# Reading a nanobody interface on an ATPase-like domain, one edit at a time

The target is a histidine kinase/HSP90-like ATPase domain-containing protein from Actinomycetes, and the binder is a nanobody, a single antibody domain that recognizes its partner mainly through three loops, CDR1 to CDR3.

Target sequence: MELVRAVPDTAKVRRWAESLLSDLVEDDLVDVLLVVTELAANVFDHALFPARLKLRMSAEPCVVSIVAEDASPDLPQLKPSSTESVRSRGLVLVDQLSEQWGTVRRAVGKSVWAVMRCTATP

Starting nanobody: QVQLVESGGGLVQAGGSLRLSCAASRSSLFKWLLGWYRQAPGKQRELVADIDEDGSAKYADSVKGRFTIARDNAKNTAYLQMNSLKPEDTAVYYCNAQRPFYGHIQLWGQGTQVTVSS

The predicted pose of the binder on its target:
Amino acid sequence: MELVRAVPDTAKVRRWAESLLSDLVEDDLVDVLLVVTELAANVFDHALFPARLKLRMSAEPCVVSIVAEDASPDLPQLKPSSTESVRSRGLVLVDQLSEQWGTVRRAVGKSVWAVMRCTATP
Amino acid sequence: QVQLVESGGGLVQAGGSLRLSCAASRSSLFKWLLGWYRQAPGKQRELVADIDEDGSAKYADSVKGRFTIARDNAKNTAYLQMNSLKPEDTAVYYCNAQRPFYGHIQLWGQGTQVTVSS
């Protein structure tokens, strides 16, 4: 999904992710949607465009991979939850809810990735 | 154990072309980010091109329009087509593969020398 700076629409991002992940059990879907929404908000708040959001689901093991791409080489910072900032809480949630997350530099810009365990409905 | 092996380097005249190949010993690199780095004598290693699992390629400004990265998932191989080569492109070229799952893993090849004579 391409992200557009002029129209920061996290509700649209959430609906898009929901439509792709209908096979997840509800508790896993909620957690994945929180991570997707927070990564998208981080892109809208801090990134250089063009930017893109990607989702993948694998079956064995059940894993959801989320990748946020943007044109900025600047890596996101993780702030402790005790020093609250509304924007910093999203990255704390990504760290808390993801099995793993990190960043990869690209030849232009970067990718921020998160991996989440899941349970798929039969 | 996965190993990356580069080939296709050598000596070429300015304006010429070379095609580098990077083969992996395993077919499991399908979801990996593949890239080419280069290091000239006395300089830092720089990322010149990469290609993600979807085939989306990105290029450093210094090579954009001259170099093309591609992947062949069936052969577990990455390619770098280098056209309109310049003496400034002289470097050791390294293949790189990165996996974001279960520990961020990074693999490097041994490097292949590219020399561009004027």

Residues in both chains are numbered sequentially along the sequence shown, not by an antibody scheme. The structures and the effects on binding described here are all computed, plausible guesses rather than measurements, and whether any of these designs really binds is unknown.

The site on the target has two characters. One part is strongly basic: Arg52, Lys54 and Arg56 lie on strands, and Arg106 sits in a loop beside Ala107 and Val108. The other is more nonpolar, with Val63, Val67, Trp113 and Val115 around the small polar Ser65.

The starting nanobody divides its work in a similar way. Its CDR2 is rich in acids: Asp50, Asp52, Glu53 and Asp54 all form salt bridges, the attractions between opposite charges, with the target's basic residues. Its CDR3 brings Pro100 against the target's Trp113 and Phe101 against Ser65 and Val115. Each candidate below is compared with the baseline, the best design so far, which at first is this starting nanobody.

## 1. p.Asp50Glu

This edit lengthens an acid in CDR2 and keeps its charge. In the baseline, Asp50 lies against the target's Arg106 and Ala107, forms a salt bridge with Arg106, and uses its side chain to hydrogen-bond the backbone of Ala107.

In the p.Asp50Glu variant, predicted recognition of the target is far poorer than in the baseline. The model gives no pose reliable enough to read contacts for Glu50. Since the charge is unchanged, the likely problem is the extra length of the side chain.

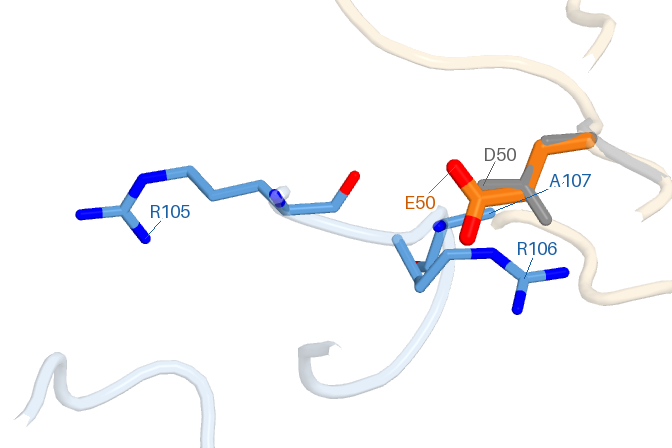
Close-up of p.Asp50Glu laid onto the earlier design's pose, with the old side chain gray, the new one orange, and the target's Arg105, Arg106 and Ala107 blue. Here and below, any dashes link polar atoms that lie close in one sampled model; some don't hold up in repeat predictions, and the text doesn't count them.

## 2. p.Ser56Thr

Ser56, also in CDR2, hydrogen-bonds the target's Arg106 through its own backbone. The edit adds a methyl group and keeps the hydroxyl.

p.Ser56Thr, applied to this binder, is predicted to yield a binder of the target about equivalent to the baseline. Thr56 keeps the backbone hydrogen bond. Nearby, the binder's Lys58 now comes close to the like-charged Arg106, and its Asp52 loses a salt bridge with Arg52. A contact made by the backbone probably depends little on which of these two side chains is present.

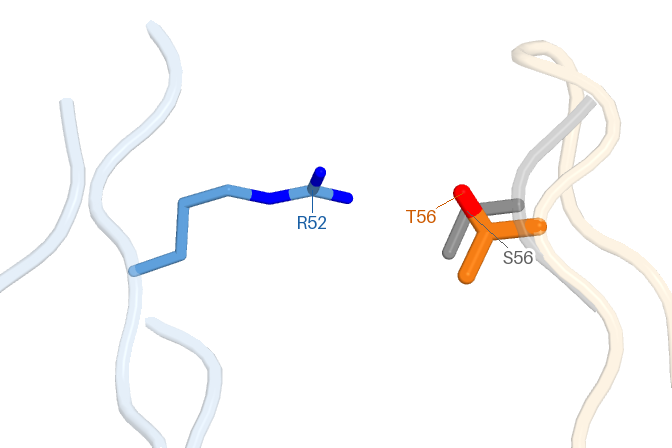
Close-up of p.Ser56Thr with the target's Arg52.

## 3. p.Phe101Tyr

Phe101 in CDR3 rests on the target's Ser65 and Val115. Tyrosine keeps the aromatic ring and adds a hydroxyl.

Tried p.Phe101Tyr; predicted binding to the target holds roughly steady. Tyr101 still meets Ser65 and Val115 and also reaches Val67 and Trp113. The retained aromatic ring probably explains why the site accepts the change, though the wider contact brings no predicted gain.

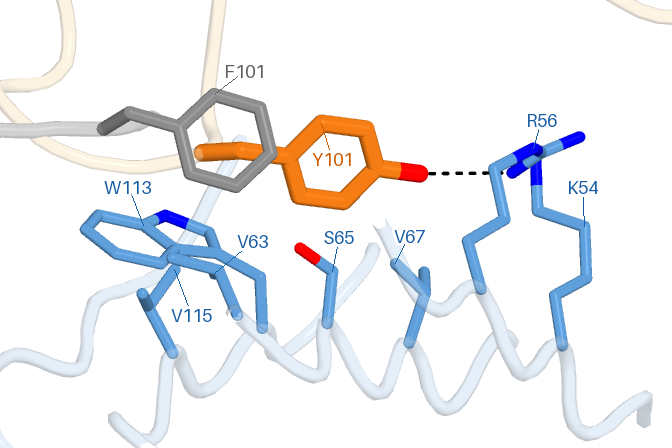
Close-up of p.Phe101Tyr with the target's Lys54, Arg56, Val63, Ser65, Val67, Trp113 and Val115.

## 4. p.Asp50Ser

The baseline still has Asp50, with its salt bridge to the target's Arg106 and its hydrogen bond to the backbone of Ala107. Serine is smaller and polar but carries no charge.

In the p.Asp50Ser variant, recognition of the target is predicted to be far poorer than in the baseline. Again there is no dependable pose from which to describe new contacts. Without a negative charge, Ser50 cannot form the salt bridge with Arg106, which is a likely part of the loss.

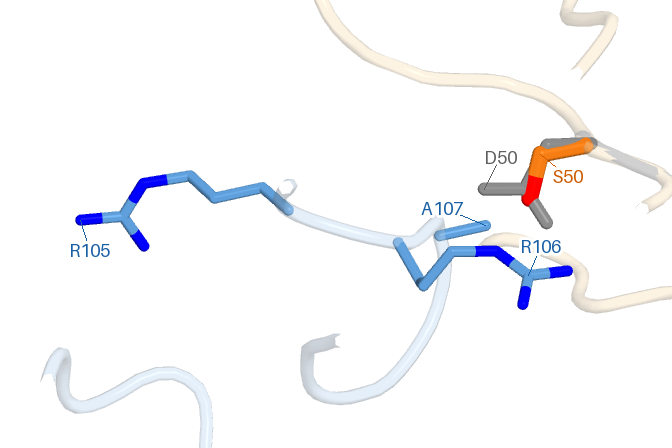
Close-up of p.Asp50Ser laid onto the earlier design's pose, with the target's Arg105, Arg106 and Ala107.

## 5. p.Tyr102Phe

Tyr102, next to Phe101 in CDR3, makes only slight contact with the target's Val63, Glu99, Gln100 and Arg117. The edit removes its hydroxyl and leaves the ring.

p.Tyr102Phe, applied to this binder, yields a binder of the target that the model rates about equivalent to the baseline. Phe102 settles against Val63, a sensible nonpolar pairing. With so little contact to begin with, the hydroxyl probably contributes little in this baseline.

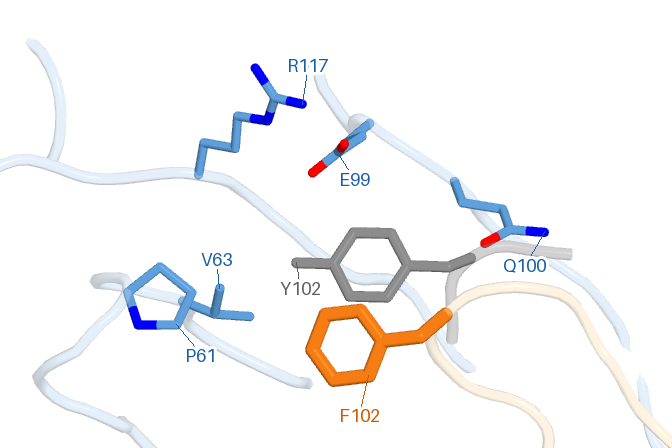
Close-up of p.Tyr102Phe with the target's Pro61, Val63, Glu99, Gln100 and Arg117.

## 6. p.Asp50Tyr

Here the small acid that pairs with the target's Arg106 and Ala107 gives way to a large aromatic side chain, which is polar at its tip but uncharged.

Tried p.Asp50Tyr; binding to the target drops sharply, per model. No trustworthy pose emerges, so any contacts of Tyr50 remain unknown. Tyrosine is both much bulkier than aspartate and unable to supply its charge, and either difference could be at fault.

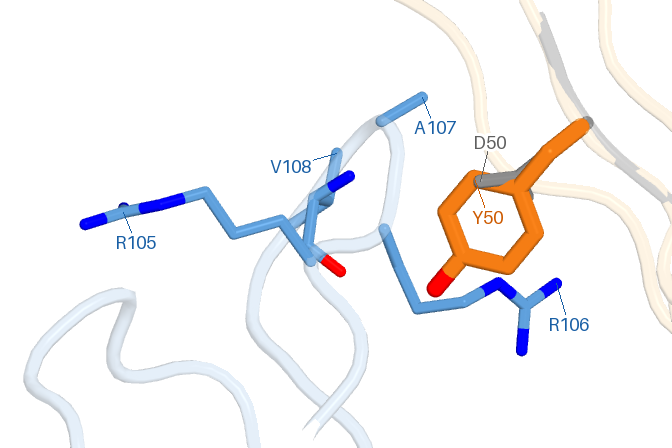
Close-up of p.Asp50Tyr laid onto the earlier design's pose, with the target's Arg105, Arg106, Ala107 and Val108.

## 7. p.Pro100Val

Pro100 in CDR3 rests on the target's Trp113. Valine is also nonpolar, but it lacks the ring that ties proline's side chain to its backbone.

In the p.Pro100Val variant, predicted recognition of the target is improved over the baseline. Val100 keeps the contact with Trp113, so that contact alone does not explain the gain. Around it, the binder's Lys58 hydrogen-bonds the backbone of Val108, though it also nears the like-charged Arg106, and Gln98 meets Val104. Phe101 gives up Val115, and Gly103 loses its backbone hydrogen bond to Gln100. Freed from proline's constraint, the loop may settle differently.

The edit is kept, and the baseline now carries Val100.

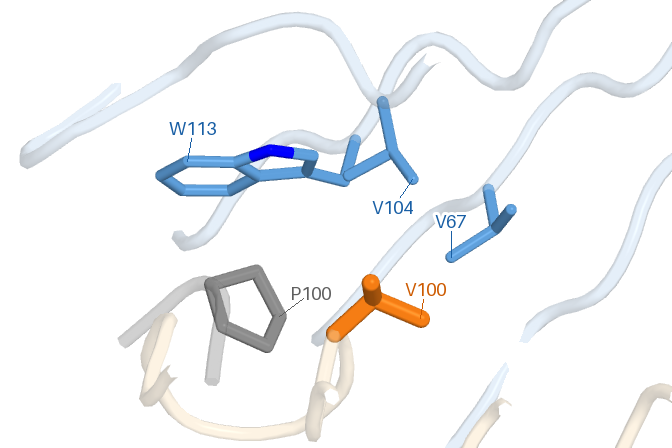
Close-up of p.Pro100Val with the target's Val67, Val104 and Trp113.

## 8. p.Phe101Gly

In the new baseline, Phe101 lies across the target's Lys54, Arg56, Ser65 and Val67. Glycine removes the whole side chain.

p.Phe101Gly, applied to this binder, is predicted to yield a looser binder of the target. Gly101 only grazes Trp113 and Val115. Elsewhere in the binder, Lys58 loses its hydrogen bond to the backbone of Val108, Gln98 leaves Val104, and Tyr102 leaves Arg56. The missing aromatic surface is the likeliest cause.

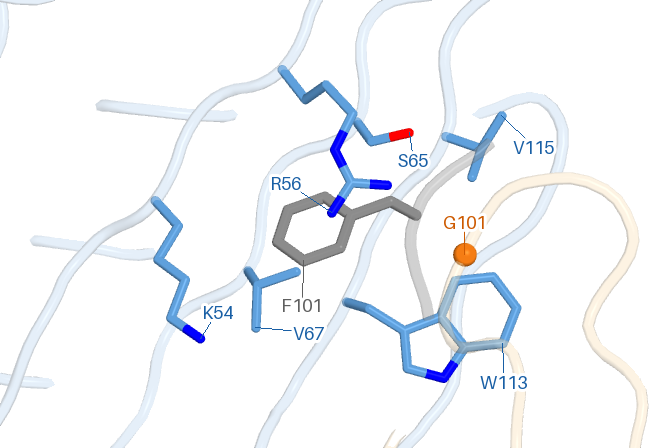
Close-up of p.Phe101Gly with the target's Lys54, Arg56, Ser65, Val67, Trp113 and Val115.

## 9. p.Val100Ala

Val100, the residue gained at the last change of baseline, touches the target's Trp113. Alanine is nonpolar too, but smaller.

Tried p.Val100Ala; predicted binding to the target drops sharply. Ala100 still touches Trp113, yet the neighboring Tyr102 loses its contacts with Val63 and Ser65 and its hydrogen bond to the backbone of Met57. Alanine's smaller side chain may support the loop less well, but the contact at position 100 does not itself account for so large a drop.

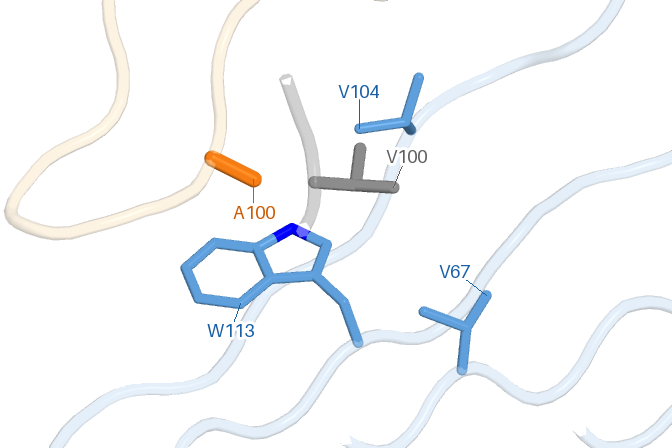
Close-up of p.Val100Ala with the target's Val67, Val104 and Trp113.

## 10. p.Ser56Phe

Ser56 still offers the target's Arg106 a backbone hydrogen bond. This edit puts a large aromatic side chain in its place.

In the p.Ser56Phe variant, recognition of the target is predicted to be about equal to that of the baseline. Phe56 gives up the bond to Arg106 and lies against Arg52 instead. The binder's His104 gains contact with Val104, while its Asp54 loses a salt bridge with Lys54. The new contact with Arg52 probably helps offset what is lost.

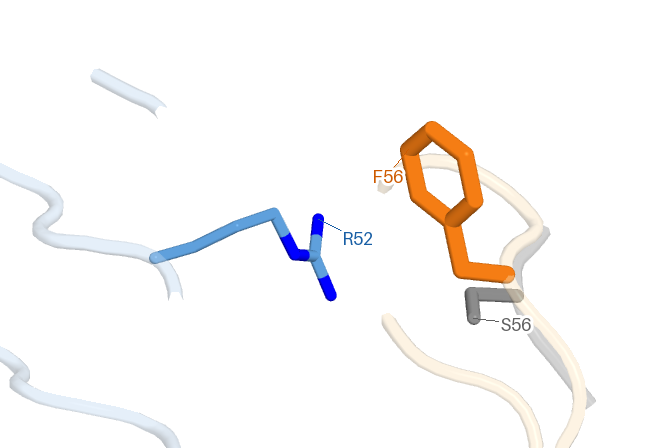
Close-up of p.Ser56Phe with the target's Arg52.

## 11. p.His104Tyr

His104, late in CDR3, sits against the target's Trp113. Tyrosine is a larger aromatic residue.

p.His104Tyr, applied to this binder, yields a binder of the target that is, by prediction, about equivalent to the baseline. Tyr104 keeps the contact with Trp113, although the binder's Tyr102 loses its hydrogen bond to the backbone of Met57. Either aromatic side chain seems able to face the tryptophan.

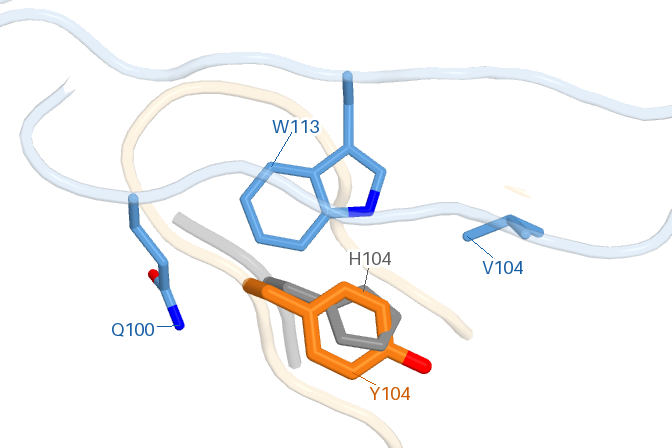
Close-up of p.His104Tyr with the target's Gln100, Val104 and Trp113.

## 12. p.Asp50Leu

Asp50 makes the same contacts in this baseline as in the starting design: a salt bridge with the target's Arg106 and a hydrogen bond to the backbone of Ala107. Leucine is wholly nonpolar.

Tried p.Asp50Leu; binding to the target drops sharply, per model. No pose is firm enough to interpret. Leucine can form neither the salt bridge nor the hydrogen bond, a plausible reason for the loss.

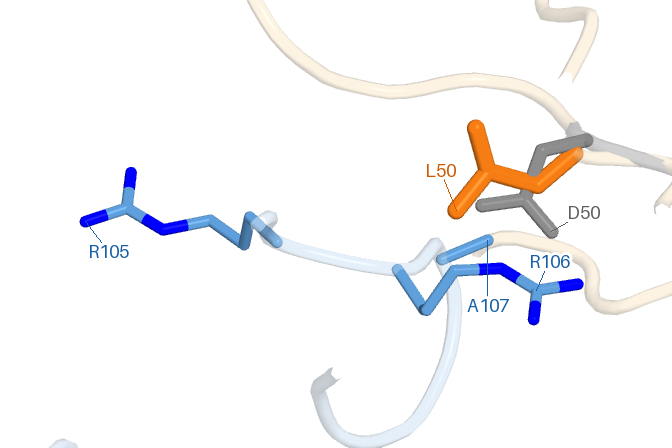
Close-up of p.Asp50Leu laid onto the earlier design's pose, with the target's Arg105, Arg106 and Ala107.

## 13. p.Asp50Gly

This edit removes the Asp50 side chain altogether, and with it the groups that engage the target's Arg106 and Ala107.

In the p.Asp50Gly variant, predicted recognition of the target is far poorer than in the baseline. Once more the model settles on no credible pose. Glycine leaves room at the site but supplies no charge or polar side chain to use it, which probably matters here.

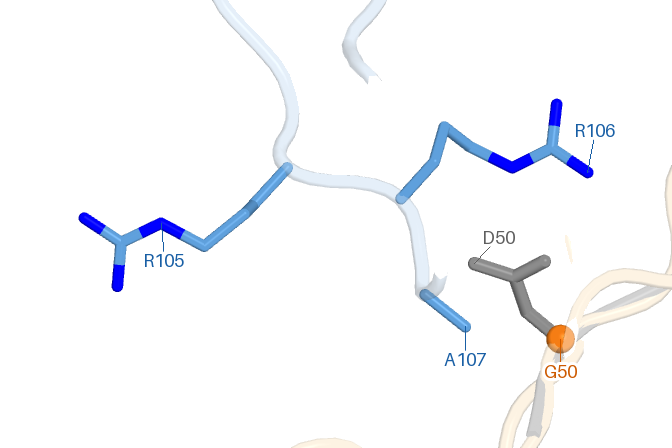
Close-up of p.Asp50Gly laid onto the earlier design's pose, with the target's Arg105, Arg106 and Ala107.

## 14. p.Ser56Thr, on the newer baseline

The serine-to-threonine edit returns, now alongside Val100. Ser56 again contributes a backbone hydrogen bond to the target's Arg106.

p.Ser56Thr, applied to this binder, is expected to yield a binder of the target about equivalent to the baseline. Thr56 keeps the hydrogen bond, and no other contact changes stand out. The extra methyl group probably matters little in this setting.

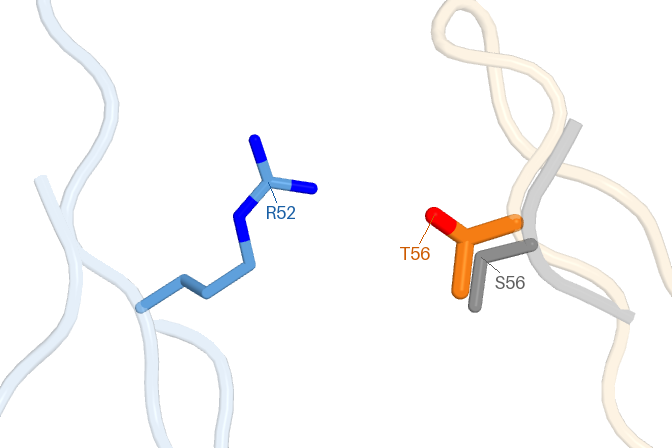
Close-up of p.Ser56Thr on the newer baseline, with the target's Arg52.

## 15. p.Lys58Trp

Lys58 in CDR2 lies against the target's Arg106 and Val108 and hydrogen-bonds the backbone of Val108, despite the like charge of Arg106 nearby. Tryptophan removes the positive charge but is much bulkier.

Tried p.Lys58Trp; predicted binding to the target drops sharply. There is no reliable pose to show where Trp58 goes. Relief from the like charge evidently does not rescue the design, and the bulk of the new side chain is a likely obstacle.

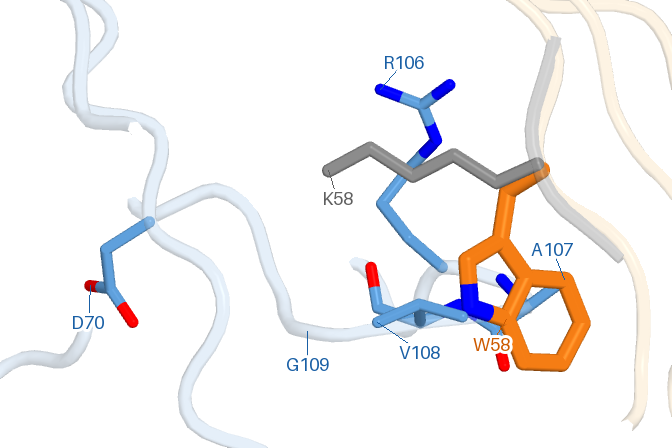
Close-up of p.Lys58Trp laid onto the earlier design's pose, with the target's Asp70, Arg106, Ala107, Val108 and Gly109.

## 16. p.Lys31Asp

Lys31 in CDR1 sits close to the target's Arg56, so two positive charges face each other. The edit reverses the binder's charge.

In the p.Lys31Asp variant, recognition of the target is predicted to be improved over the baseline. Asp31 forms a salt bridge with Arg56. Replacing a repulsion with an attraction is the probable reason.

The edit is kept, and the baseline now carries both Asp31 and Val100.

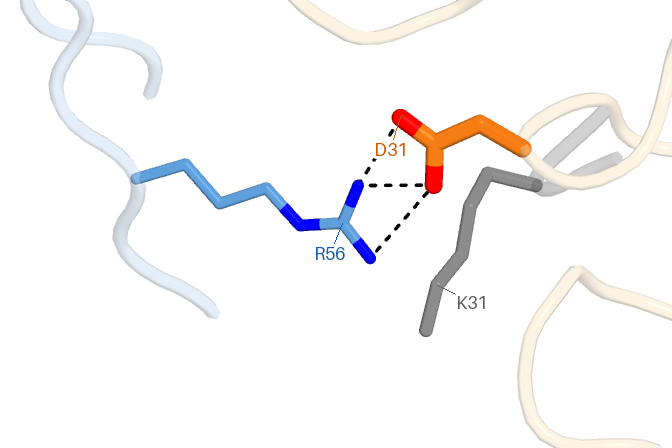
Close-up of p.Lys31Asp with the target's Arg56.

## 17. p.Phe101Glu

Phe101 spans the target's Lys54, Arg56, Ser65 and Val67. Glutamate swaps its aromatic ring for a negative charge, in reach of basic residues.

p.Phe101Glu, applied to this binder, yields a looser binder of the target, by prediction. Glu101 does form a salt bridge with Arg56, and Val100 gains contact with Trp113. However, the contacts of residue 101 with Lys54, Ser65 and Val67 disappear, Lys58 loses its bond to the backbone of Val108, and Tyr102 loses Arg56 and the backbone of Met57. One new salt bridge probably does not repay the lost aromatic surface.

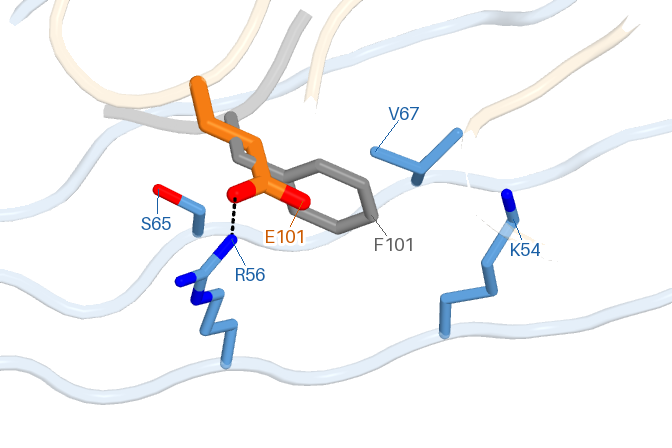
Close-up of p.Phe101Glu with the target's Lys54, Arg56, Ser65 and Val67.

## 18. p.Asp54Gln

Asp54 in CDR2 forms salt bridges with the target's Arg52 and Lys54. Glutamine is polar but uncharged.

Tried p.Asp54Gln; binding to the target holds roughly steady, per model. Gln54 makes a hydrogen bond to Arg52 in place of the salt bridges, and the binder's His104 gains contact with Val104. With other acids still close to this basic patch, the charge at position 54 may be partly redundant.

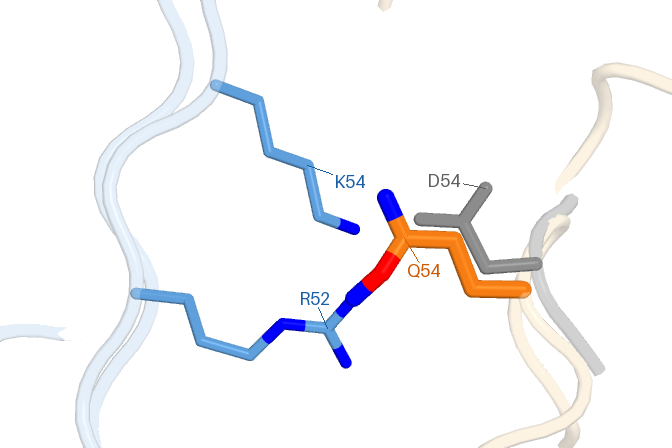
Close-up of p.Asp54Gln with the target's Arg52 and Lys54.

## The final design

The best design is the baseline with two edits, p.Pro100Val and p.Lys31Asp. It is predicted to bind far better than the starting nanobody, and its modelled interface is a confident one.

Final nanobody: QVQLVESGGGLVQAGGSLRLSCAASRSSLFDWLLGWYRQAPGKQRELVADIDEDGSAKYADSVKGRFTIARDNAKNTAYLQMNSLKPEDTAVYYCNAQRVFYGHIQLWGQGTQVTVSS

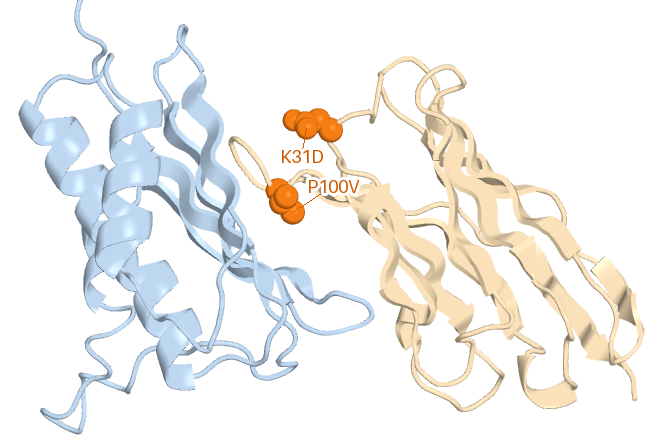
The whole final complex, with the target pale blue, the binder pale orange, and the side chains that differ from the start as orange spheres.

## What this target wants from a binder

The predictions favor a binder that answers the target's basic patch with acids and covers its more nonpolar strand surface with CDR3. The firmest lesson concerns position 50. Aspartate there engages Arg106 and Ala107, and glutamate, serine, tyrosine, leucine and glycine are all predicted to be far worse. Charge alone is not enough, since glutamate has it, and neither is small size, since serine and glycine have that. The site appears to want a short acid.

Position 31 favors an acid facing Arg56 over a lysine, although aspartate is the only replacement tried. Asp52 and Glu53 also pair with the basic patch in the final model, but neither is tested by an edit. At position 54, glutamine does about as well as aspartate, so a polar side chain may suffice.

In CDR3, position 101 favors an aromatic side chain: phenylalanine and tyrosine are about equal, while glycine and glutamate are worse. Position 100 favors valine over both proline and the smaller alanine, for reasons the contacts only partly explain. Position 104 accepts histidine or tyrosine. Position 102 tolerates phenylalanine, but that was tried only in the starting design, before Val100 was in place.

In CDR2, position 56 is permissive, accepting serine, threonine or phenylalanine. Lysine at position 58 is best kept, at least in preference to tryptophan.

What the predictions advise against is placing a positive charge beside Arg56, altering Asp50, stripping the aromatic ring from position 101, or trading that ring for a single new salt bridge.